# Substitutions in a minibinder for NAD kinase

The target is NAD kinase from Flavobacteriales.

Target sequence: MKAAIYTQKNDLDTFLYLSRFVSELEKRGVKSILYEKMANAMEFSNIFETFTNKSDLQEKGVDLFFTFGGDGTIVNSLLYVQDSEIPVVGVNTGRLGFLASFTKEEIFLELDDIIKGNVKISKRSVIEVVSPREGMFFPYALNDVSISRKETTAMITVDSYINDEFLNIFWGDGLIISTPTGSTAYSLSCGGPIIEPNNNNFVITPIAPHNLNVRPLIVNDDVEIRLRIKSRVPEYSISLDSRLFHLETGVEVHIRKAPFEISLIHPNNLSFYETIRQKLLWGNDKRN

Starting binder: SSELDRQIRELERLAKRLKKRIKRLQRSGDDSDEKKKEIRRLMRELFLTMIELNRVRAKKEKQQ

Predicted complex (target, then binder):
Amino acid sequence: MKAAIYTQKNDLDTFLYLSRFVSELEKRGVKSILYEKMANAMEFSNIFETFTNKSDLQEKGVDLFFTFGGDGTIVNSLLYVQDSEIPVVGVNTGRLGFLASFTKEEIFLELDDIIKGNVKISKRSVIEVVSPREGMFFPYALNDVSISRKETTAMITVDSYINDEFLNIFWGDGLIISTPTGSTAYSLSCGGPIIEPNNNNFVITPIAPHNLNVRPLIVNDDVEIRLRIKSRVPEYSISLDSRLFHLETGVEVHIRKAPFEISLIHPNNLSFYETIRQKLLWGNDKRN
Amino acid sequence: SSELDRQIRELERLAKRLKKRIKRLQRSGDDSDEKKKEIRRLMRELFLTMIELNRVRAKKEKQQ
């Protein structure tokens, strides 16, 4: 069995912890394969196997993908795991995340069950930008795809169509198309609802709209969404999770559910509602 | 007593020295490429030292 080790952190405490984690895998007969940038930073390429992409993970027989960091580290794991169906295990290195839900100590209590496959897998839908693809190395997002103005002084107009039927003209700073996973990210800060991850929908959330009476809209995730952007400036921005691209004004964006999902392993004793209480402080509000 | 106990103590001393040296370099405020390379080299040695330490500790536990 092989496990991938992925972190974007480069601090001493994280590396000391990872040395312990690698040792615990070794005790259980599990080989570690390290993210190449992490291994290169440590000059480990002659000592540990490394990965840089999905092909490396598949060809080298990786069975599990461990992340060490926050929810953003799991979102970035999409770039490597893609459609491979390799389960992702998120270990937080600080506070609890919606995705990075194992603590650094609790993971060792469940590690044998994870290795044996005695786990609950949460399937997470992914958004695909079908077109344009030019300049997009990886046209998928776990949280959201957002359209925004490139310059702060010029608003944009987003003519929106669902299954070729006109929906609305959104006028303002932009528009977010979010998965249920992404409903606790950018969409939430723009007034969108929290959605349980096991739902099959998208949330269309306006960014600082000038239109009166616009609201976030939940639609089935089996739709085709087309966005036609109008602006006084020659370019607008599109963001896939945290990856930013610029498109020429007039280029249409076509969005749908990706043909693959991400498999996420969760702790047996942590519910989505408990995560809401801990991260959003629900149930701790004392009034009067 | 055993050779494993001696190995554990030596690895623990080495890890402590490596941690101290890394922390000293990190506090110095110099952000040169040479300093960054030295910190990486020391972190590599520390990581490998901790792996070996854990292997020797595991051998000792099996002998008990």
């Amino acid at each position: 069995m092989k496990a991938a080790i992925y972190t974007q952190k480069n601090d001493l405490d994280t590396f000391l912890y990872l040395s312990r984690f690698v040792s615990e895998l070794e005790k259980r007969g599990v080989k570690s394969i390290l993210y190449e940038k992490m291994a290169n930073a440590m000059e480990f390429s002659n000592i540990f196997e490394t990965f840089t992409n999905k092909s490396d993970l598949q060809e080298k027989g990786v069975d599990l993908f461990f992340t060490f960091g926050g929810d953003g580290t799991i979102v970035n794991s999409l770039l490597y795991v893609q459609d491979s169906e390799i389960p992702v295990v998120g270990v937080n290195t600080g506070r609890l995340g919606f995705l990075a839900s194992f603590t650094k100590e609790e993971i060792f209590l469940e590690l044998d069950d994870i290795i044996k496959g005695n786990v609950k897998i949460s399937k997470r839908s992914v958004i695909e930008v079908v077109s344009p693809r030019e300049g997009m190395f990886f046209p998928y997002a776990l949280n959201d795809v957002s359209i925004s103005r490139k310059e702060t002084t010029a608003m944009i107009t987003v003519d929106s169509y669902i299954n070729d039927e006109f929906l609305n003209i959104f006028w303002g700073d932009g528009l977010i198309i979010s998965t249920p996973t992404g409903s606790t990210a950018y969409s939430l800060s723009c007034g969108g609802p929290i959605i349980e991850p096991n739902n099959n929908n998208f949330v269309i959330t306006p960014i600082a709209p000038h239109n009166l009476n616009v609201r976030p809209l939940i639609v089935n995730d089996d739709v085709e969404i087309r966005l036609r952007i109008k602006s006084r400036v020659p370019e607008y921005s599109i963001s896939l999770d945290s990856r930013l691209f610029h498109l020429e004004t007039g280029v249409e964006v076509h969005i749908r559910k990706a043909p693959f999902e991400i498999s996420l392993i969760h702790p047996n004793n942590l519910s989505f509602y408990e995560t809401i209480r801990q991260k959003l402080l629900w149930g701790n509000d004392k009034r009067n | 007593s055993s050779e494993l106990d001696r190995q554990i103590r030596e690895l623990e001393r080495l890890a402590k020295r490596l941690k101290k040296r890394i922390k000293r370099l990190q506090r110095s405020g110099d952000d040169s490429d040479e300093k960054k390379k030295e910190i990486r080299r020391l972190m590599r040695e520390l990581f490998l030292t901790m792996i070996e330490l854990n292997r020797v500790r595991a051998k000792k536990e099996k002998q008990q």

All structures and binding outcomes here are computed predictions, not assay results.

## M to F at position 43, M to S at position 50

Do these binder substitutions improve binding over the parent sequence, initially the starting binder?

Prediction: No, binding declines.

On the binder's second helix, F43 meets target L12, F15 and M42 just as methionine does, while position 50 still only grazes the target. Binder K23 loses target L12. Either substitution could be responsible.

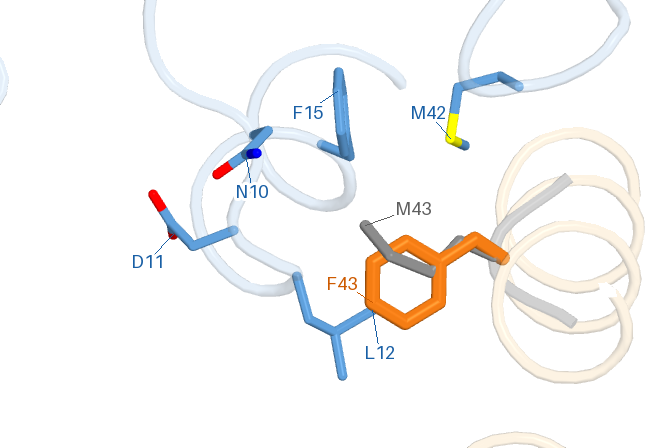
M to F at position 43 near target L12, F15 and M42, with old side chains gray, new ones orange and target residues blue. Dashes in these pictures mark polar contacts in a single prediction; a bond that most other predictions lack is treated as absent in the text.

## L to F at position 46

Is this mutant a better binder than the parent sequence?

Prediction: No, it is a poorer one.

Binder L46 rests against target L16. The mutant cannot be placed reliably, perhaps because the ring needs more room.

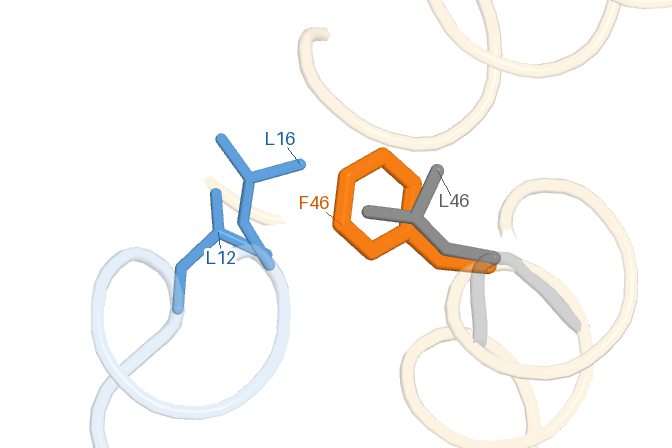
L to F at position 46 near target L12 and L16.

## F to Y at position 47

Is this mutant worth synthesizing for tighter binding?

Prediction: No, it probably binds far worse.

Binder F47 nestles among target F15, L18, S19, F44 and F48. The mutant's placement is uncertain, but burying a hydroxyl in this largely oily pocket is plausibly costly.

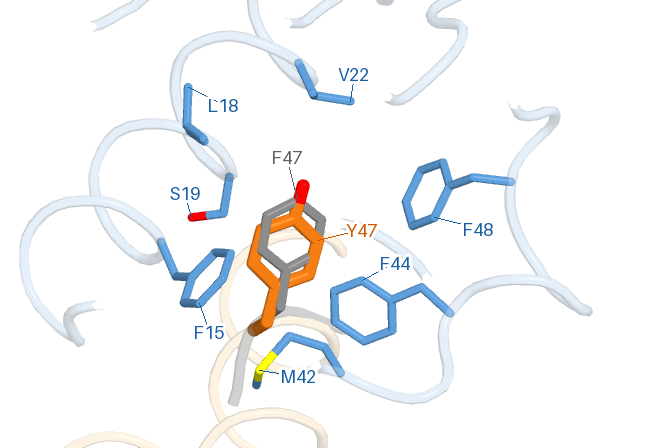
F to Y at position 47 among target F15, L18, F44 and F48.

## L to M at position 46, F to T at position 47

Does this pair raise, lower or preserve binding?

Prediction: It lowers it sharply.

No dependable binding arrangement emerges. Small, polar threonine would leave the pocket underfilled, though methionine's effect beside target L16 cannot be separated out.

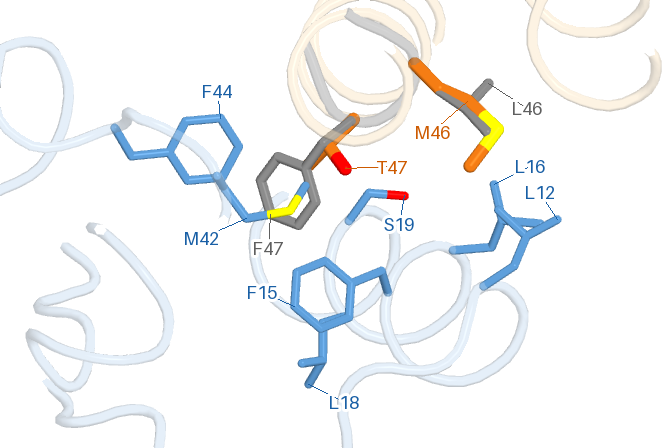
L to M at position 46 and F to T at position 47, overlaid on the parent's pose near target F15, L16 and F44.

## L to V at position 48

Does this mutant hold the target more tightly?

Prediction: Seemingly not; its grip loosens.

Binder L48 lies against target F44 and I47. Valine only brushes I47, suggesting that this hydrophobic patch needs leucine's reach.

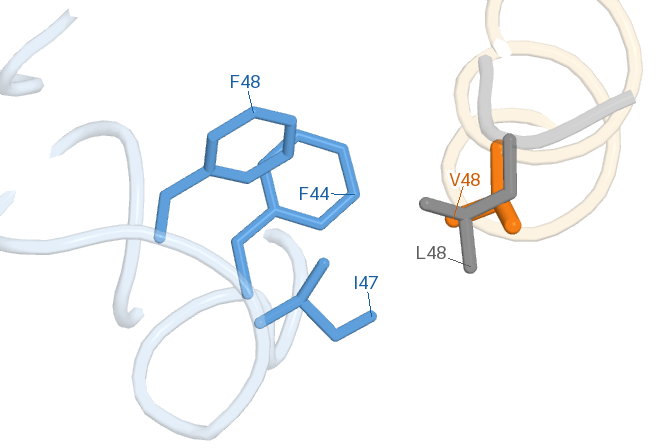
L to V at position 48 near target F44, I47 and F48.

## R to Q at position 40, M to I at position 43

Does binding improve over the parent sequence?

Prediction: Yes, it improves.

Binder R40 presses on target A41, whereas neutral Q40 lightly touches N10, A41 and M42. Binder I43 keeps methionine's hydrophobic partners, L12, F15 and M42. The contacts do not reveal which substitution helps; both enter the parent sequence.

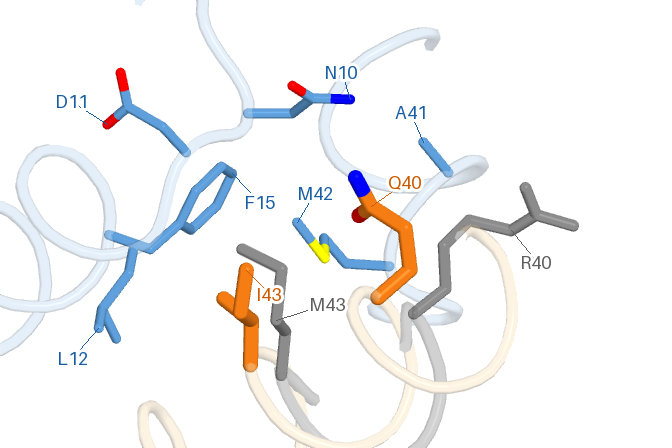
R to Q at position 40 and M to I at position 43 near target N10, L12, F15, A41 and M42.

## I to K at position 22, L to F at position 46

Is this mutant the better binder?

Prediction: No, it is far poorer.

Binder I22, on the first helix, covers target L12, and L46 meets target L16. The mutant has no reliable placement. F46 is already unfavorable alone, and a charge against leucine may add to the penalty.

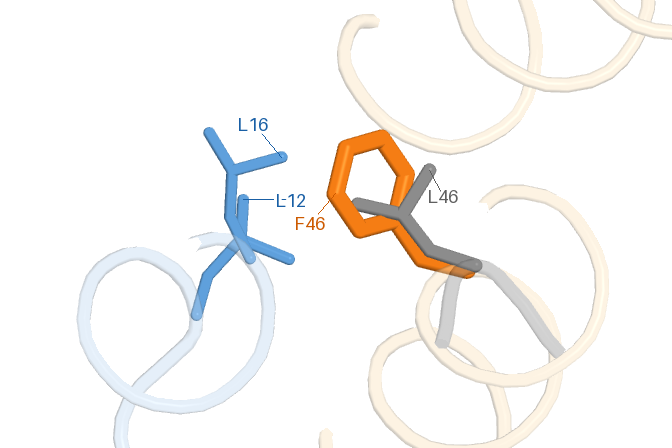
L to F at position 46 beside target L12 and L16.

## R to Y at position 44

Would this mutant be worth making for tighter binding?

Prediction: Yes, it likely binds far better.

Binder R44 hydrogen-bonds to the backbone of target M42 and E43 and leans on F44. Tyrosine instead settles against A39. Binder I43 loses target M42, but F47 gains target L34, and L48 and I51 gain target F48. The ring may let the helix seat more snugly on this hydrophobic surface. Y44 joins the parent sequence.

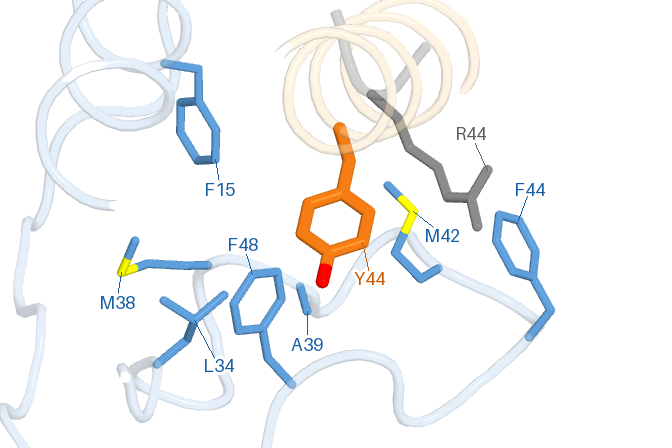
R to Y at position 44 near target L34, A39, M42 and F44.

## A to D at position 58

Does this substitution raise, lower or preserve binding?

Prediction: It roughly preserves it.

Binder A58 has no lasting target contact. Aspartate reaches target K27, but opposite charges at an exposed edge may gain little over contact with water. The parent sequence keeps alanine.

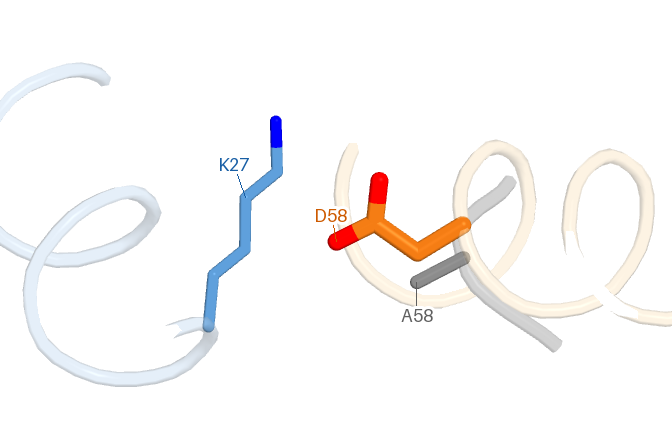
A to D at position 58 beside target K27.

## Q to F at position 40

Is this mutant's grip tighter?

Prediction: Seemingly not; it loosens greatly.

In the current parent sequence, Q40 hydrogen-bonds to the backbone of target N10. Phenylalanine cannot make that bond and may crowd the loop, although the mutant's placement is uncertain.

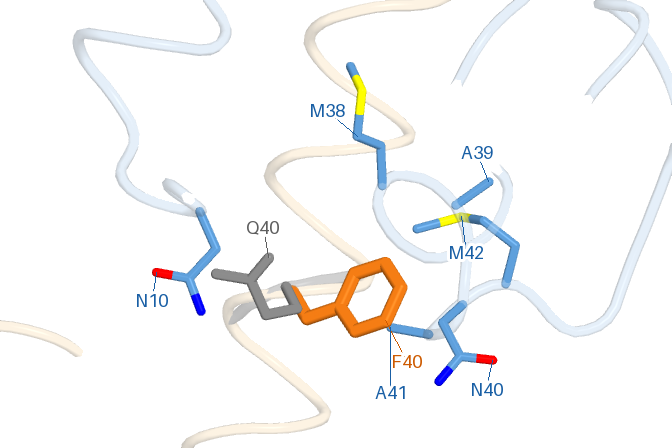
Q to F at position 40, overlaid on the parent's pose near target N10, A41 and M42.

## N to M at position 54

Has binding improved with this substitution?

Prediction: No, it declines steeply.

Binder N54 hydrogen-bonds to target S23. Methionine yields no trustworthy arrangement, possibly because it leaves the serine's hydroxyl without a good partner.

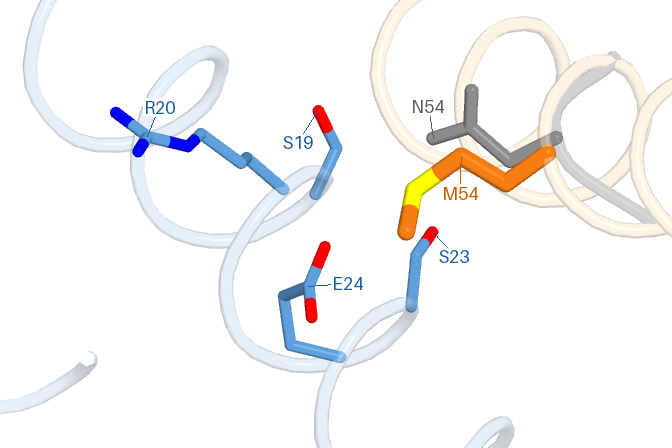
N to M at position 54, overlaid on the parent's pose near target S19, R20 and S23.

## R to Y at position 55

Does this mutant make a better binder than its parent?

Prediction: No, a much poorer one.

Binder R55 forms a salt bridge with target E26. The mutant cannot be confidently positioned, and losing the positive charge is a likely cause.

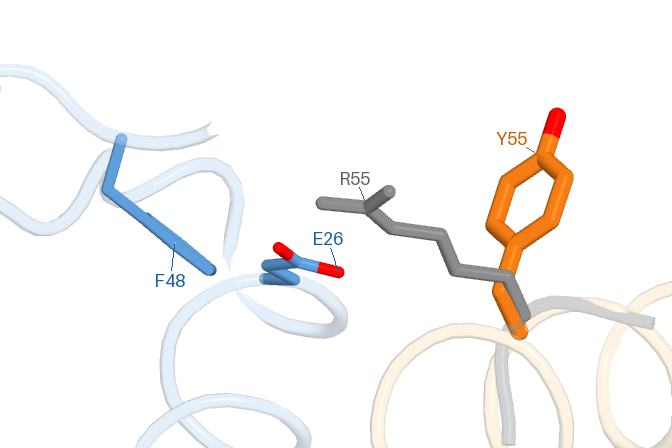
R to Y at position 55, overlaid on the parent's pose near target E26 and F48.

## L to A at position 46

If tighter binding is the goal, is this mutant worth synthesizing?

Prediction: Yes, it likely binds better.

Alanine gives up leucine's contact with target L16 and just skims L12. Binder K23 loses target L12, while binder R41 gains target E43 and F44. Less bulk may let the helix settle differently, consistent with phenylalanine's poor showing here. A46 enters the parent sequence.

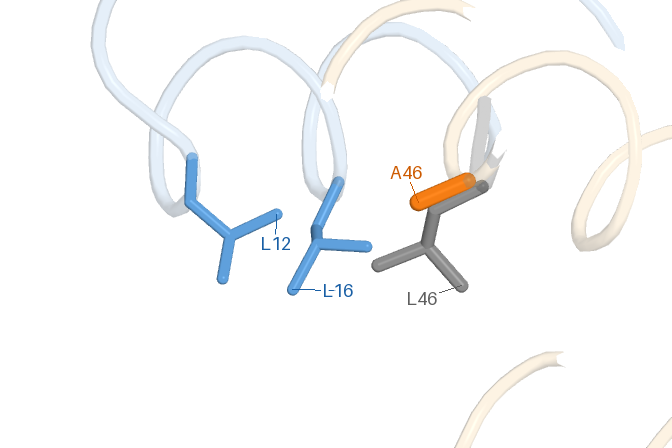
L to A at position 46 near target L12 and L16.

## R to L at position 41, M to A at position 50

Is binding raised, lowered or preserved?

Prediction: It is lowered substantially.

Binder R41 lies along target E43 and F44; shorter, uncharged leucine makes no consistent contact. Position 50 still grazes target L16 and S19. Binder Q40 loses its hydrogen bond to target N10, and binder E45 leaves target F44. Losing arginine may matter, but neither substitution is tested alone.

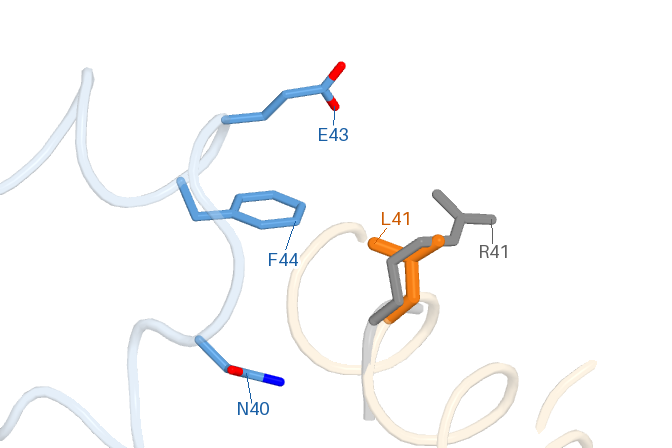
R to L at position 41 near target N40, E43 and F44.

## I to T at position 51

Does this mutant hold on more firmly?

Prediction: Seemingly not; its hold weakens.

Binder I51 fits against target S19, V22 and F48. Threonine merely brushes S19, S23 and F48, and binder R41 loses target F44. A smaller, polar side chain probably covers this patch less well.

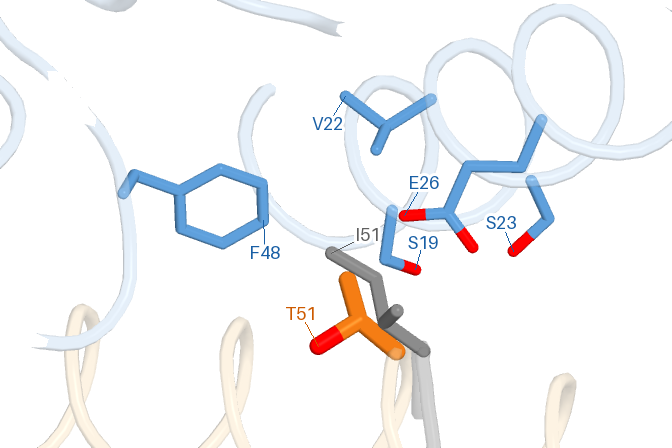
I to T at position 51 near target S19, V22 and F48.

## What the target wants from a binder

The best design carries Q40, I43, Y44 and A46. It is predicted to bind far better than the start, with a confidently modelled interface.

Final binder: SSELDRQIRELERLAKRLKKRIKRLQRSGDDSDEKKKEIQRLIYEAFLTMIELNRVRAKKEKQQ

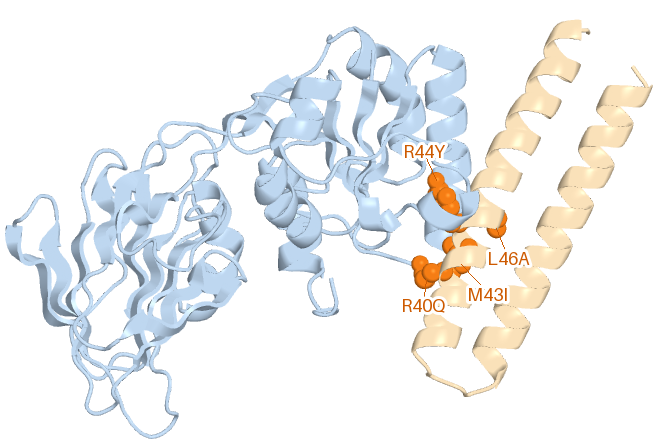
The final complex, with the target pale blue, the binder pale orange and side chains differing from the start as orange spheres.

The predictions favor a hydrophobic core on the binder's second helix. F47 fills the pocket around target F15, L18 and F48, flanked by full-length aliphatic side chains at L48 and I51. Y44, the largest gain, ends up against target L34, M38, A39, N40 and F44. Binder I43 and I22 cover target L12, while position 46 does best small.

Around that core, the predictions favor polar partners: Q40 for target N10's backbone, N54 for S23, R55 for E26 and, less certainly, R41 beside E43. They disfavor hydroxyl groups at 47 and 51, shortening 48, a ring at 46, and trading those polar partners for hydrophobic or aromatic side chains.